# Substitutions in a minibinder against a Parasutterella acyl carrier protein

The binder covered a largely helical face of the acyl carrier protein from Parasutterella excrementihominis, where exposed hydrophobic side chains lay beside a cluster of acidic ones. The starting design was a three-helix minibinder of 69 residues.

Target: MKQYTREEIYNEVVGIMNKLFEIPTDEITSESKLMDDLDLDSIDAVEMIVQLQKMTGKRIQPEQFQSVRTVNDVVDVLEKLLNENNQKN

Starting binder: SDERFRLIMRALAELPEEVKRIIDNITRIRAGIFSAPDGDPEAKAQLRRMYSAARRLLLDVVEANARNQ

Computed backbone of the complex, before any changes:
């Protein structure tokens, strides 16, 4: 029954990026490109995925993240995972 | 690169406990670097060496996993 808004999910993603990489939150937008704009490499991306799995309690499949390029793409993956965590009632 | 990301994700899926443990260690060491006092540059340099070694270990495990495929 608990639903997460996109704004709540976005704020959590930005918080994780600040915590892991010390990127100032005011330098992050939904259009920010993870590699091109925020200078994250492949290992950094996987570190973020591990934190996202801890947050959601869900396993993220490789194909769900392989096409991710922007912060908004991360939010899309999380929105699907978090809202799938609801049991059908 | 895209290839490296794909291989790391495959290793995480196939050896989840080992890969997560290594990644958690990388995260912990980086947090230590961020919090290390500027007045002890040798301690910070040691943490940076540990960070580089932990990232290399991850890549070694990922490469070994790819060879077992």
């Amino acid at each position: 029954m608990k639903q997460y808004t996109r704004e709540e999910i976005y704020n959590e993603v930005v918080g994780i990026m600040n915590k892991l990489f010390e990127i100032p939150t005011d330098e992050i937008t939904s259009e920010s490109k993870l590699m091109d704009d925020l200078d994250l490499d492949s290992i950094d991306a996987v570190e973020m995925i591990v934190q996202l799995q801890k947050m959601t309690g869900k396993r993220i499949q490789p194909e769900q993240f392989q096409s991710v390029r922007t912060v908004n793409d991360v939010v899309d993956v999380l929105e699907k995972l978090l809202n799938e965590n609801n049991q059908k009632n | 690169s895209d290839e490296r990301f794909r291989l790391i994700m495959r290793a995480l899926a196939e050896l989840p406990e080992e890969v997560k443990r290594i990644i958690d260690n990388i995260t912990r060491i980086r947090a230590g670097i961020f919090s290390a006092p500027d007045g002890d540059p040798e301690a910070k340099a040691q943490l940076r060496r540990m960070y580089s070694a932990a990232r290399r270990l991850l890549l070694d495990v990922v490469e070994a996993n790819a060879r077992n495929q």

All structures and binding outcomes here were predicted, with no affinity measurements behind them. Each design was made from the current lead, initially the starting binder, and compared with it. Substitutions are always in the binder.

## L12A + R55E

Binder L12 grazed target V46 and V50, while R55, on the third helix, formed salt bridges with D41 and D44 and lay against I43. Predicted binding was much weaker, with no reliable pose. Glutamate facing two aspartates probably brought repulsion, though the smaller alanine may have contributed.

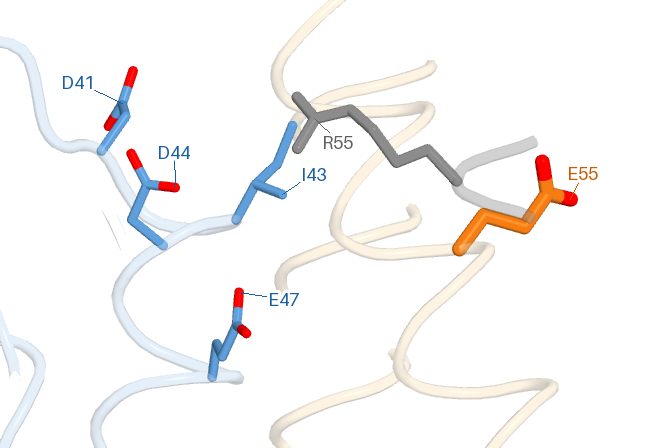
R55E near target D41, I43, D44 and E47, with the old side chain gray, the new one orange and target residues blue. Throughout, dashed lines are the polar contacts of just the one model drawn; the discussion ignores those that don't recur across predictions.

## F5L + I26H + R30K + L58V

Binder F5 sat among target A45, V46, I49 and F65. I26 touched E47, R30 met F21 and paired with E47, and L58 rested on I43. The modelled interface deteriorated sharply, leaving the binder's placement uncertain. Three side chains shrank and another became polar, so blame could not be assigned.

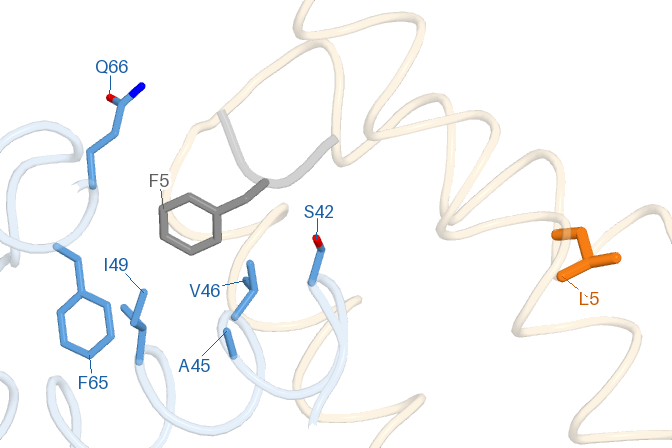
F5L, overlaid on the earlier pose, with target S42, A45, V46, I49, F65 and Q66.

## I8Y + K20M + I23Q + F34Q

Binder I8 contacted target S42, I43 and V46, and K20 brushed Q53. I23 spanned V46, E47 and V50, while F34 met F21 and E22. Predicted binding was reduced. Y8 and Q23 kept the same partners and M20 reached V50 and K54, but Q34 lost F21. Binder L12 gained V50, while R4 and L59 lost their contacts. Polar glutamine beside two valines was one plausible cost.

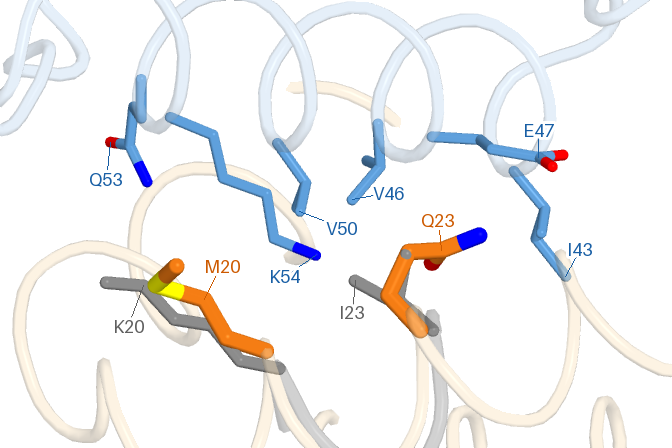
I23Q and K20M with target I43, V46, E47, V50, Q53 and K54.

## I8V + A13D + L15N + N65S

Binder I8 touched target S42, I43 and V46, and A13 skimmed R59; L15 and N65 had no steady partners. The combination was expected to hurt binding. V8 retained only V46, and D13 lightly touched Q61. Thinner packing or a new charge near the interface could have been responsible.

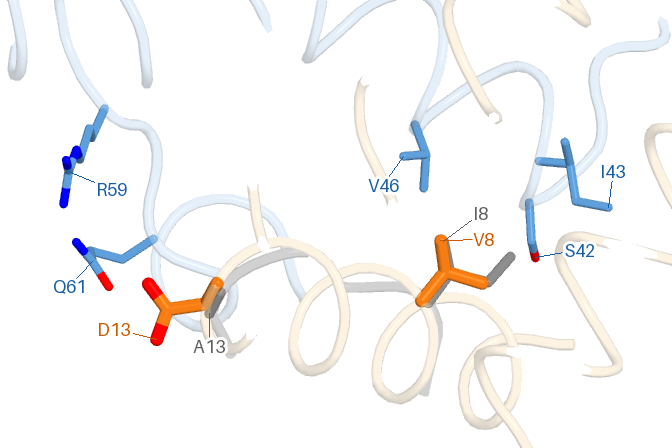
I8V and A13D with target S42, I43, V46, R59 and Q61.

## F5I + L58N

Binder F5 filled the hydrophobic patch around target I49 and F65, and L58 covered I43. Predicted binding fell steeply, and no dependable pose emerged. Losing the aromatic ring and making position 58 polar probably weakened two separate nonpolar contacts.

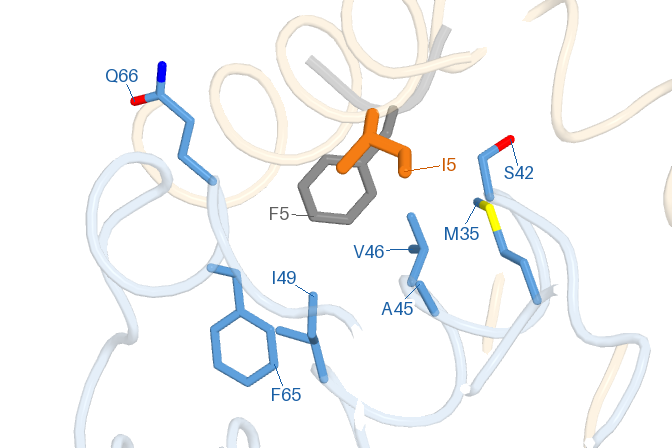
F5I with target M35, S42, A45, V46, I49, F65 and Q66.

## T27N + F34D

On the binder's second helix, T27 hydrogen-bonded to target E47, and F34 lay against F21 and E22. This pair was predicted to diminish binding greatly, and the complex could not be modelled with confidence. Aspartate may have repelled E22, and asparagine may have missed threonine's hydrogen bond.

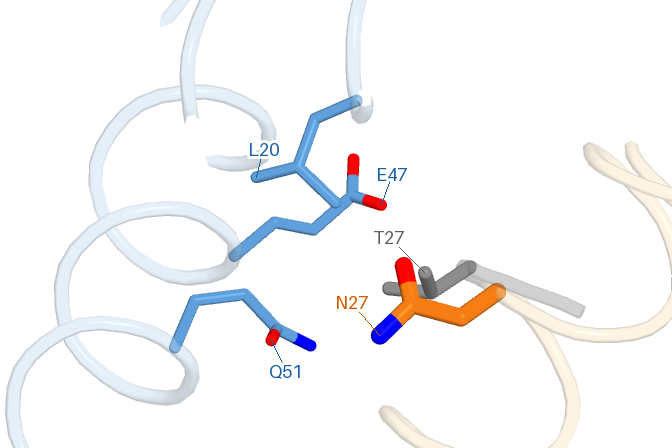
T27N, overlaid on the earlier pose, with target L20, E47 and Q51.

## F5I + I23D + R30Q + R55M

Binder F5 and I23 both touched target V46, while R30 and R55 paired with the acidic cluster of D41, D44 and E47. Predicted binding was far weaker, without a trustworthy pose. Removing two positive charges and adding an acid beside E47 likely spoiled the charge match.

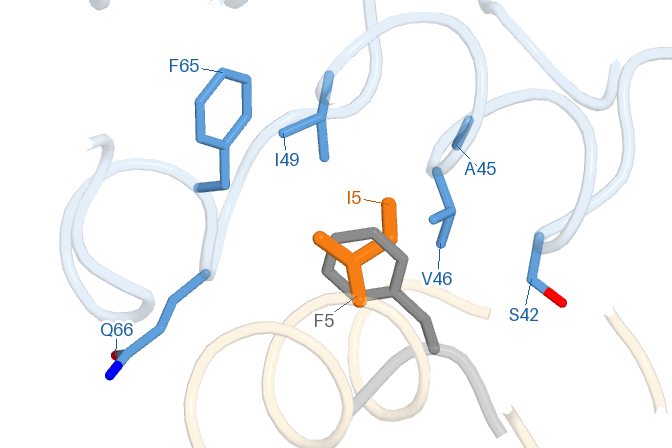
F5I with target S42, A45, V46, I49, F65 and Q66.

## D2T + M9E + I23F + R55G

Binder D2 grazed target R69, and M9 nestled against V46, I49 and P62. I23 lay across V46, E47 and V50, and R55 bridged D41 and D44. The modelled interface deteriorated badly, with no settled placement. A charge on a hydrophobic patch, extra bulk at 23 and lost salt bridges were all plausible causes.

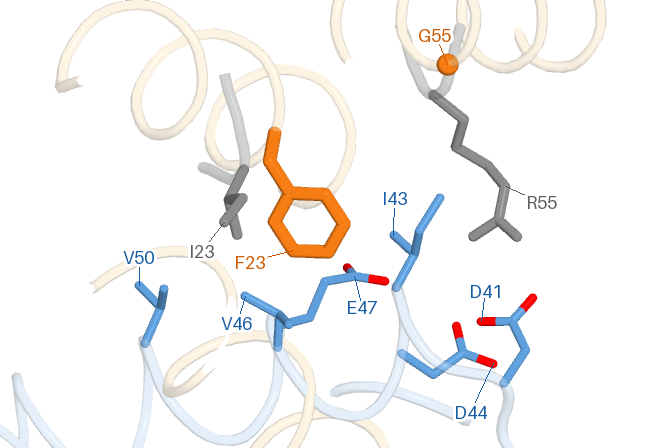
I23F and R55G, overlaid on the earlier pose, with target D41, I43, D44, V46, E47 and V50.

## R6M + I23V + P37R + V62A

Binder R6 only brushed target Q66, and I23 contacted V46, E47 and V50. Neither P37, in a loop, nor V62 had a steady partner. Predicted binding was stronger, and this design became the current lead.

M6 settled against target P62 and Q66, and R37 formed a salt bridge with E22. V23 kept E47 and V50, A62 stayed clear of the target, and binder I8 lost S42 and I43. New contacts at both ends of the site probably outweighed those losses, although no substitution was tested alone.

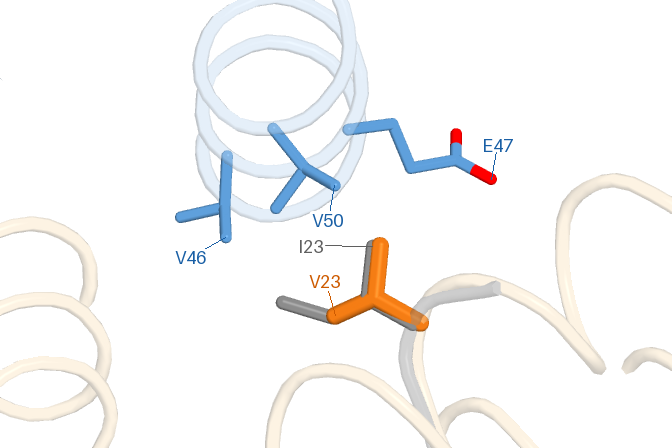
I23V with target V46, E47 and V50.

## M6V + V23F

Binder M6 lay against target P62 and Q66, and V23 against E47 and V50. These substitutions were expected to hurt binding severely, and gave no credible pose. Valine may have lacked methionine's reach, while phenylalanine, again part of a large decline, may have crowded the target helix.

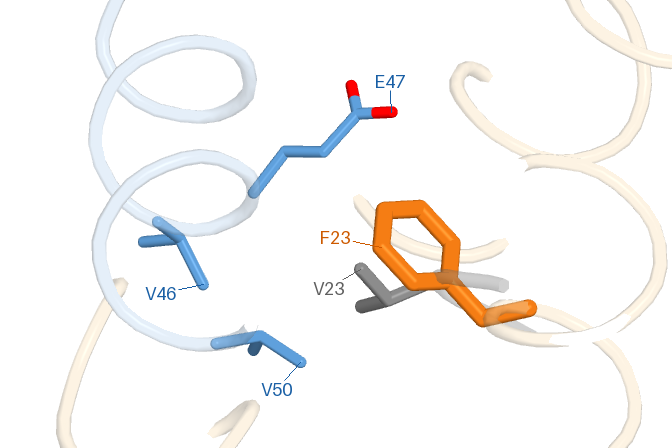
V23F with target V46, E47 and V50.

## R10N + R55K

Binder R10 skimmed target P62, while R55 engaged D41, D44 and I43. Predicted binding was greatly reduced. N10 still skimmed P62, and K55 kept D41 and I43 but lost D44. Arginine's broad guanidinium group may span two carboxylates better than lysine's amine, though N10 could have shared the blame.

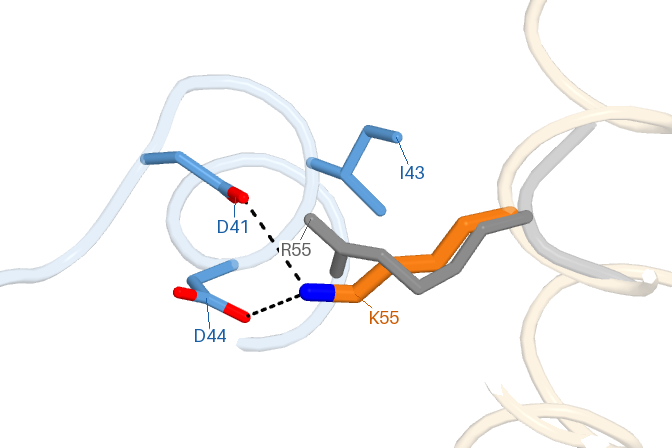
R55K with target D41, I43 and D44.

## K20T + F34Q

Binder K20 made slight contact with target Q53, and F34 rested on F21 and E22. The modelled interface improved, and both substitutions were carried forward in a new lead.

Q34 kept target E22 and hydrogen-bonded to the backbone of L20, while T20 grazed V50 and K54. A neutral amide seemed to suit this edge. However, F34Q had earlier appeared in a design predicted to bind more weakly, without that hydrogen bond, so any benefit probably depended on the accompanying substitutions.

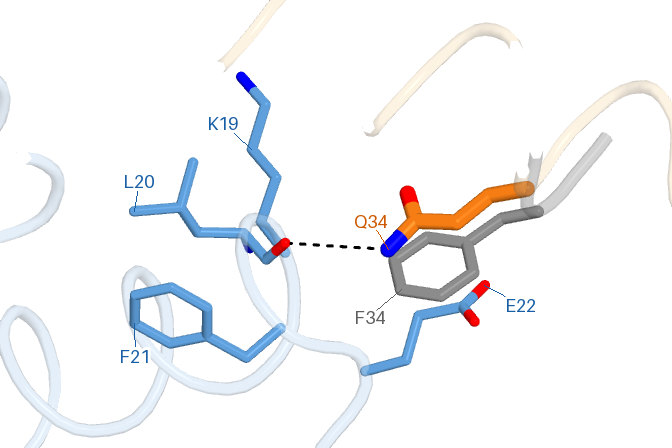
F34Q with target K19, L20, F21 and E22.

## L12R + P16E

In the current lead, binder L12 leaned on target V50, and P16, at the start of the second helix, on R59. Predicted binding dropped heavily, and the pose became unreliable. Arginine likely suited the valine surface poorly, and replacing proline may have altered the turn between helices.

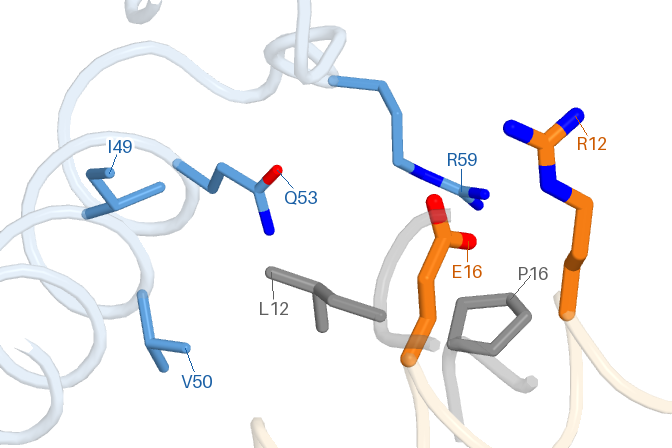
L12R and P16E, overlaid on the earlier pose, with target I49, V50, Q53 and R59.

## D2R + R4M + R10Q + Y51F

Binder D2 had no steady contact, and R4 touched target S42. R10 brushed P62, and Y51 brushed D44 and E47. Predicted binding was essentially unchanged, so the lead stood. R2 hydrogen-bonded to the backbone of Q66 and V68 but approached the like-charged R69, perhaps cancelling the gain. M4 and Q10 kept the old contacts, and F51 had none.

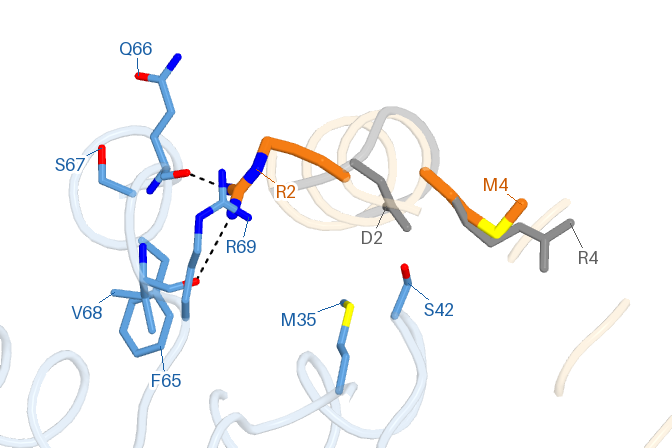
D2R and R4M with target M35, S42, F65, Q66, S67, V68 and R69.

## M9E + I26M

Binder M9 covered target V46, I49 and P62, and I26 met E47. The modelled interface deteriorated greatly. E9 kept only P62, and M26 just reached I43 and E47. Binder Y51 gained a hydrogen bond to E47, but R4, M6 and L58 each lost a contact. Glutamate probably could not replace methionine on this nonpolar surface, consistent with the earlier M9E design.

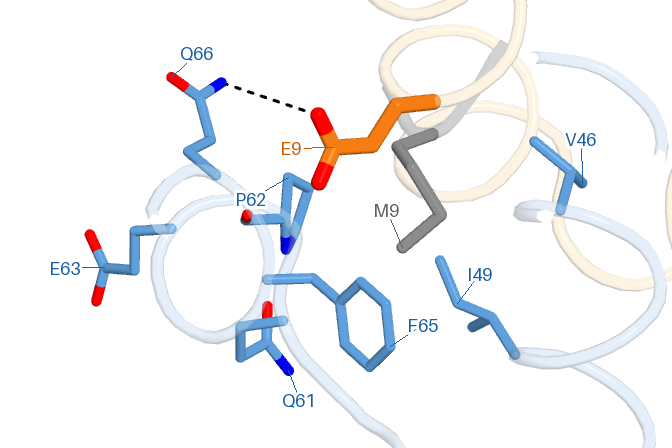
M9E with target V46, I49, Q61, P62, E63, F65 and Q66.

## S1V + R55E

Binder S1 had no lasting contact in the current lead, while R55 still paired with target D41 and D44. Predicted binding was weaker. E55 kept I43 but faced the like-charged D41, and binder L12 lost V50. V1 touched M35 and Q66 and made a backbone hydrogen bond with V68. Those additions may have cushioned the charge reversal, since the decline was smaller than with R55K or the earlier R55E.

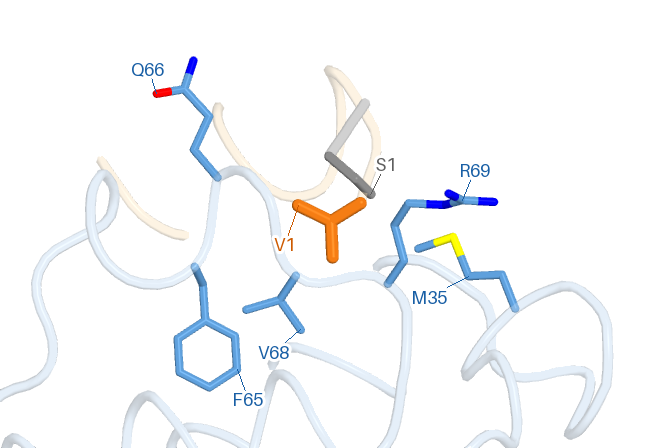
S1V with target M35, F65, Q66, V68 and R69.

## R4Q + P16L

Binder R4 lay against target S42, and P16 against R59. The pair was predicted to diminish binding substantially. Q4 had no steady contact, L16 only grazed Q53, and binder Q34 lost its hydrogen bond to target L20. Since R4M had been tolerated, losing proline may have shifted the second helix, though glutamine's lost contact could also have mattered.

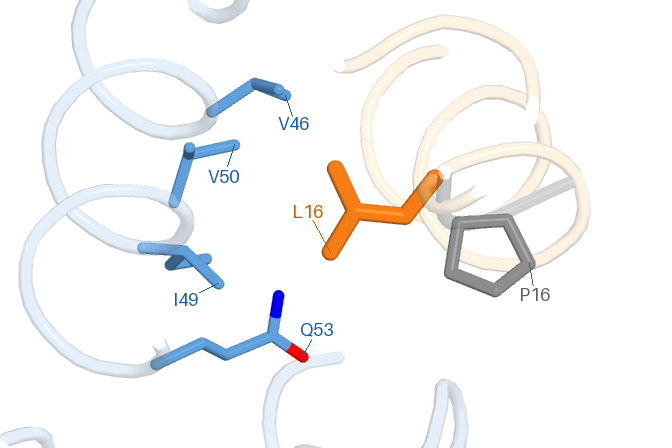
P16L, with the old binder overlaid on the new pose, beside target V46, I49, V50 and Q53.

## The final design and what the target favored

The best design carried R6M + K20T + I23V + F34Q + P37R + V62A. Its interface was modelled with confidence, and its predicted binding was far stronger than the starting binder's.

Final binder: SDERFMLIMRALAELPEEVTRIVDNITRIRAGIQSARDGDPEAKAQLRRMYSAARRLLLDVAEANARNQ

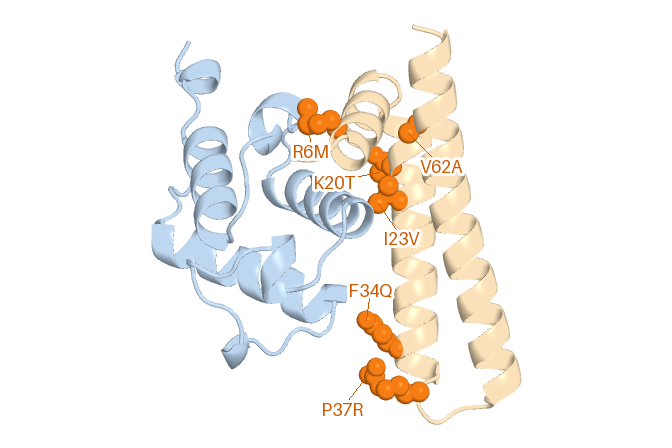
The whole final complex, with the target pale blue, the binder pale orange and side chains that differ from the start as orange spheres.

Because substitutions always came in groups, preferences at single positions remained inferences. The predictions favored hydrophobic cover for target V46, I49, V50, P62 and F65: an aromatic ring at binder position 5, methionines at 6 and 9, leucine at 12 and a compact aliphatic residue at 23. Binder L58 and L59 covered target I43, and proline appeared to suit position 16.

For the acidic cluster of target D41, D44 and E47, the predictions favored arginines at binder positions 30 and 55, with T27 hydrogen-bonding to E47. At the edges, binder Q34 met the backbone of target L20, R37 paired with E22, and D24 paired with K54.

The predictions argued against charges at binder positions 9 and 12, bulky or polar residues at 23, an acid at 34, and replacing F5, P16 or R55, even with lysine in the last case.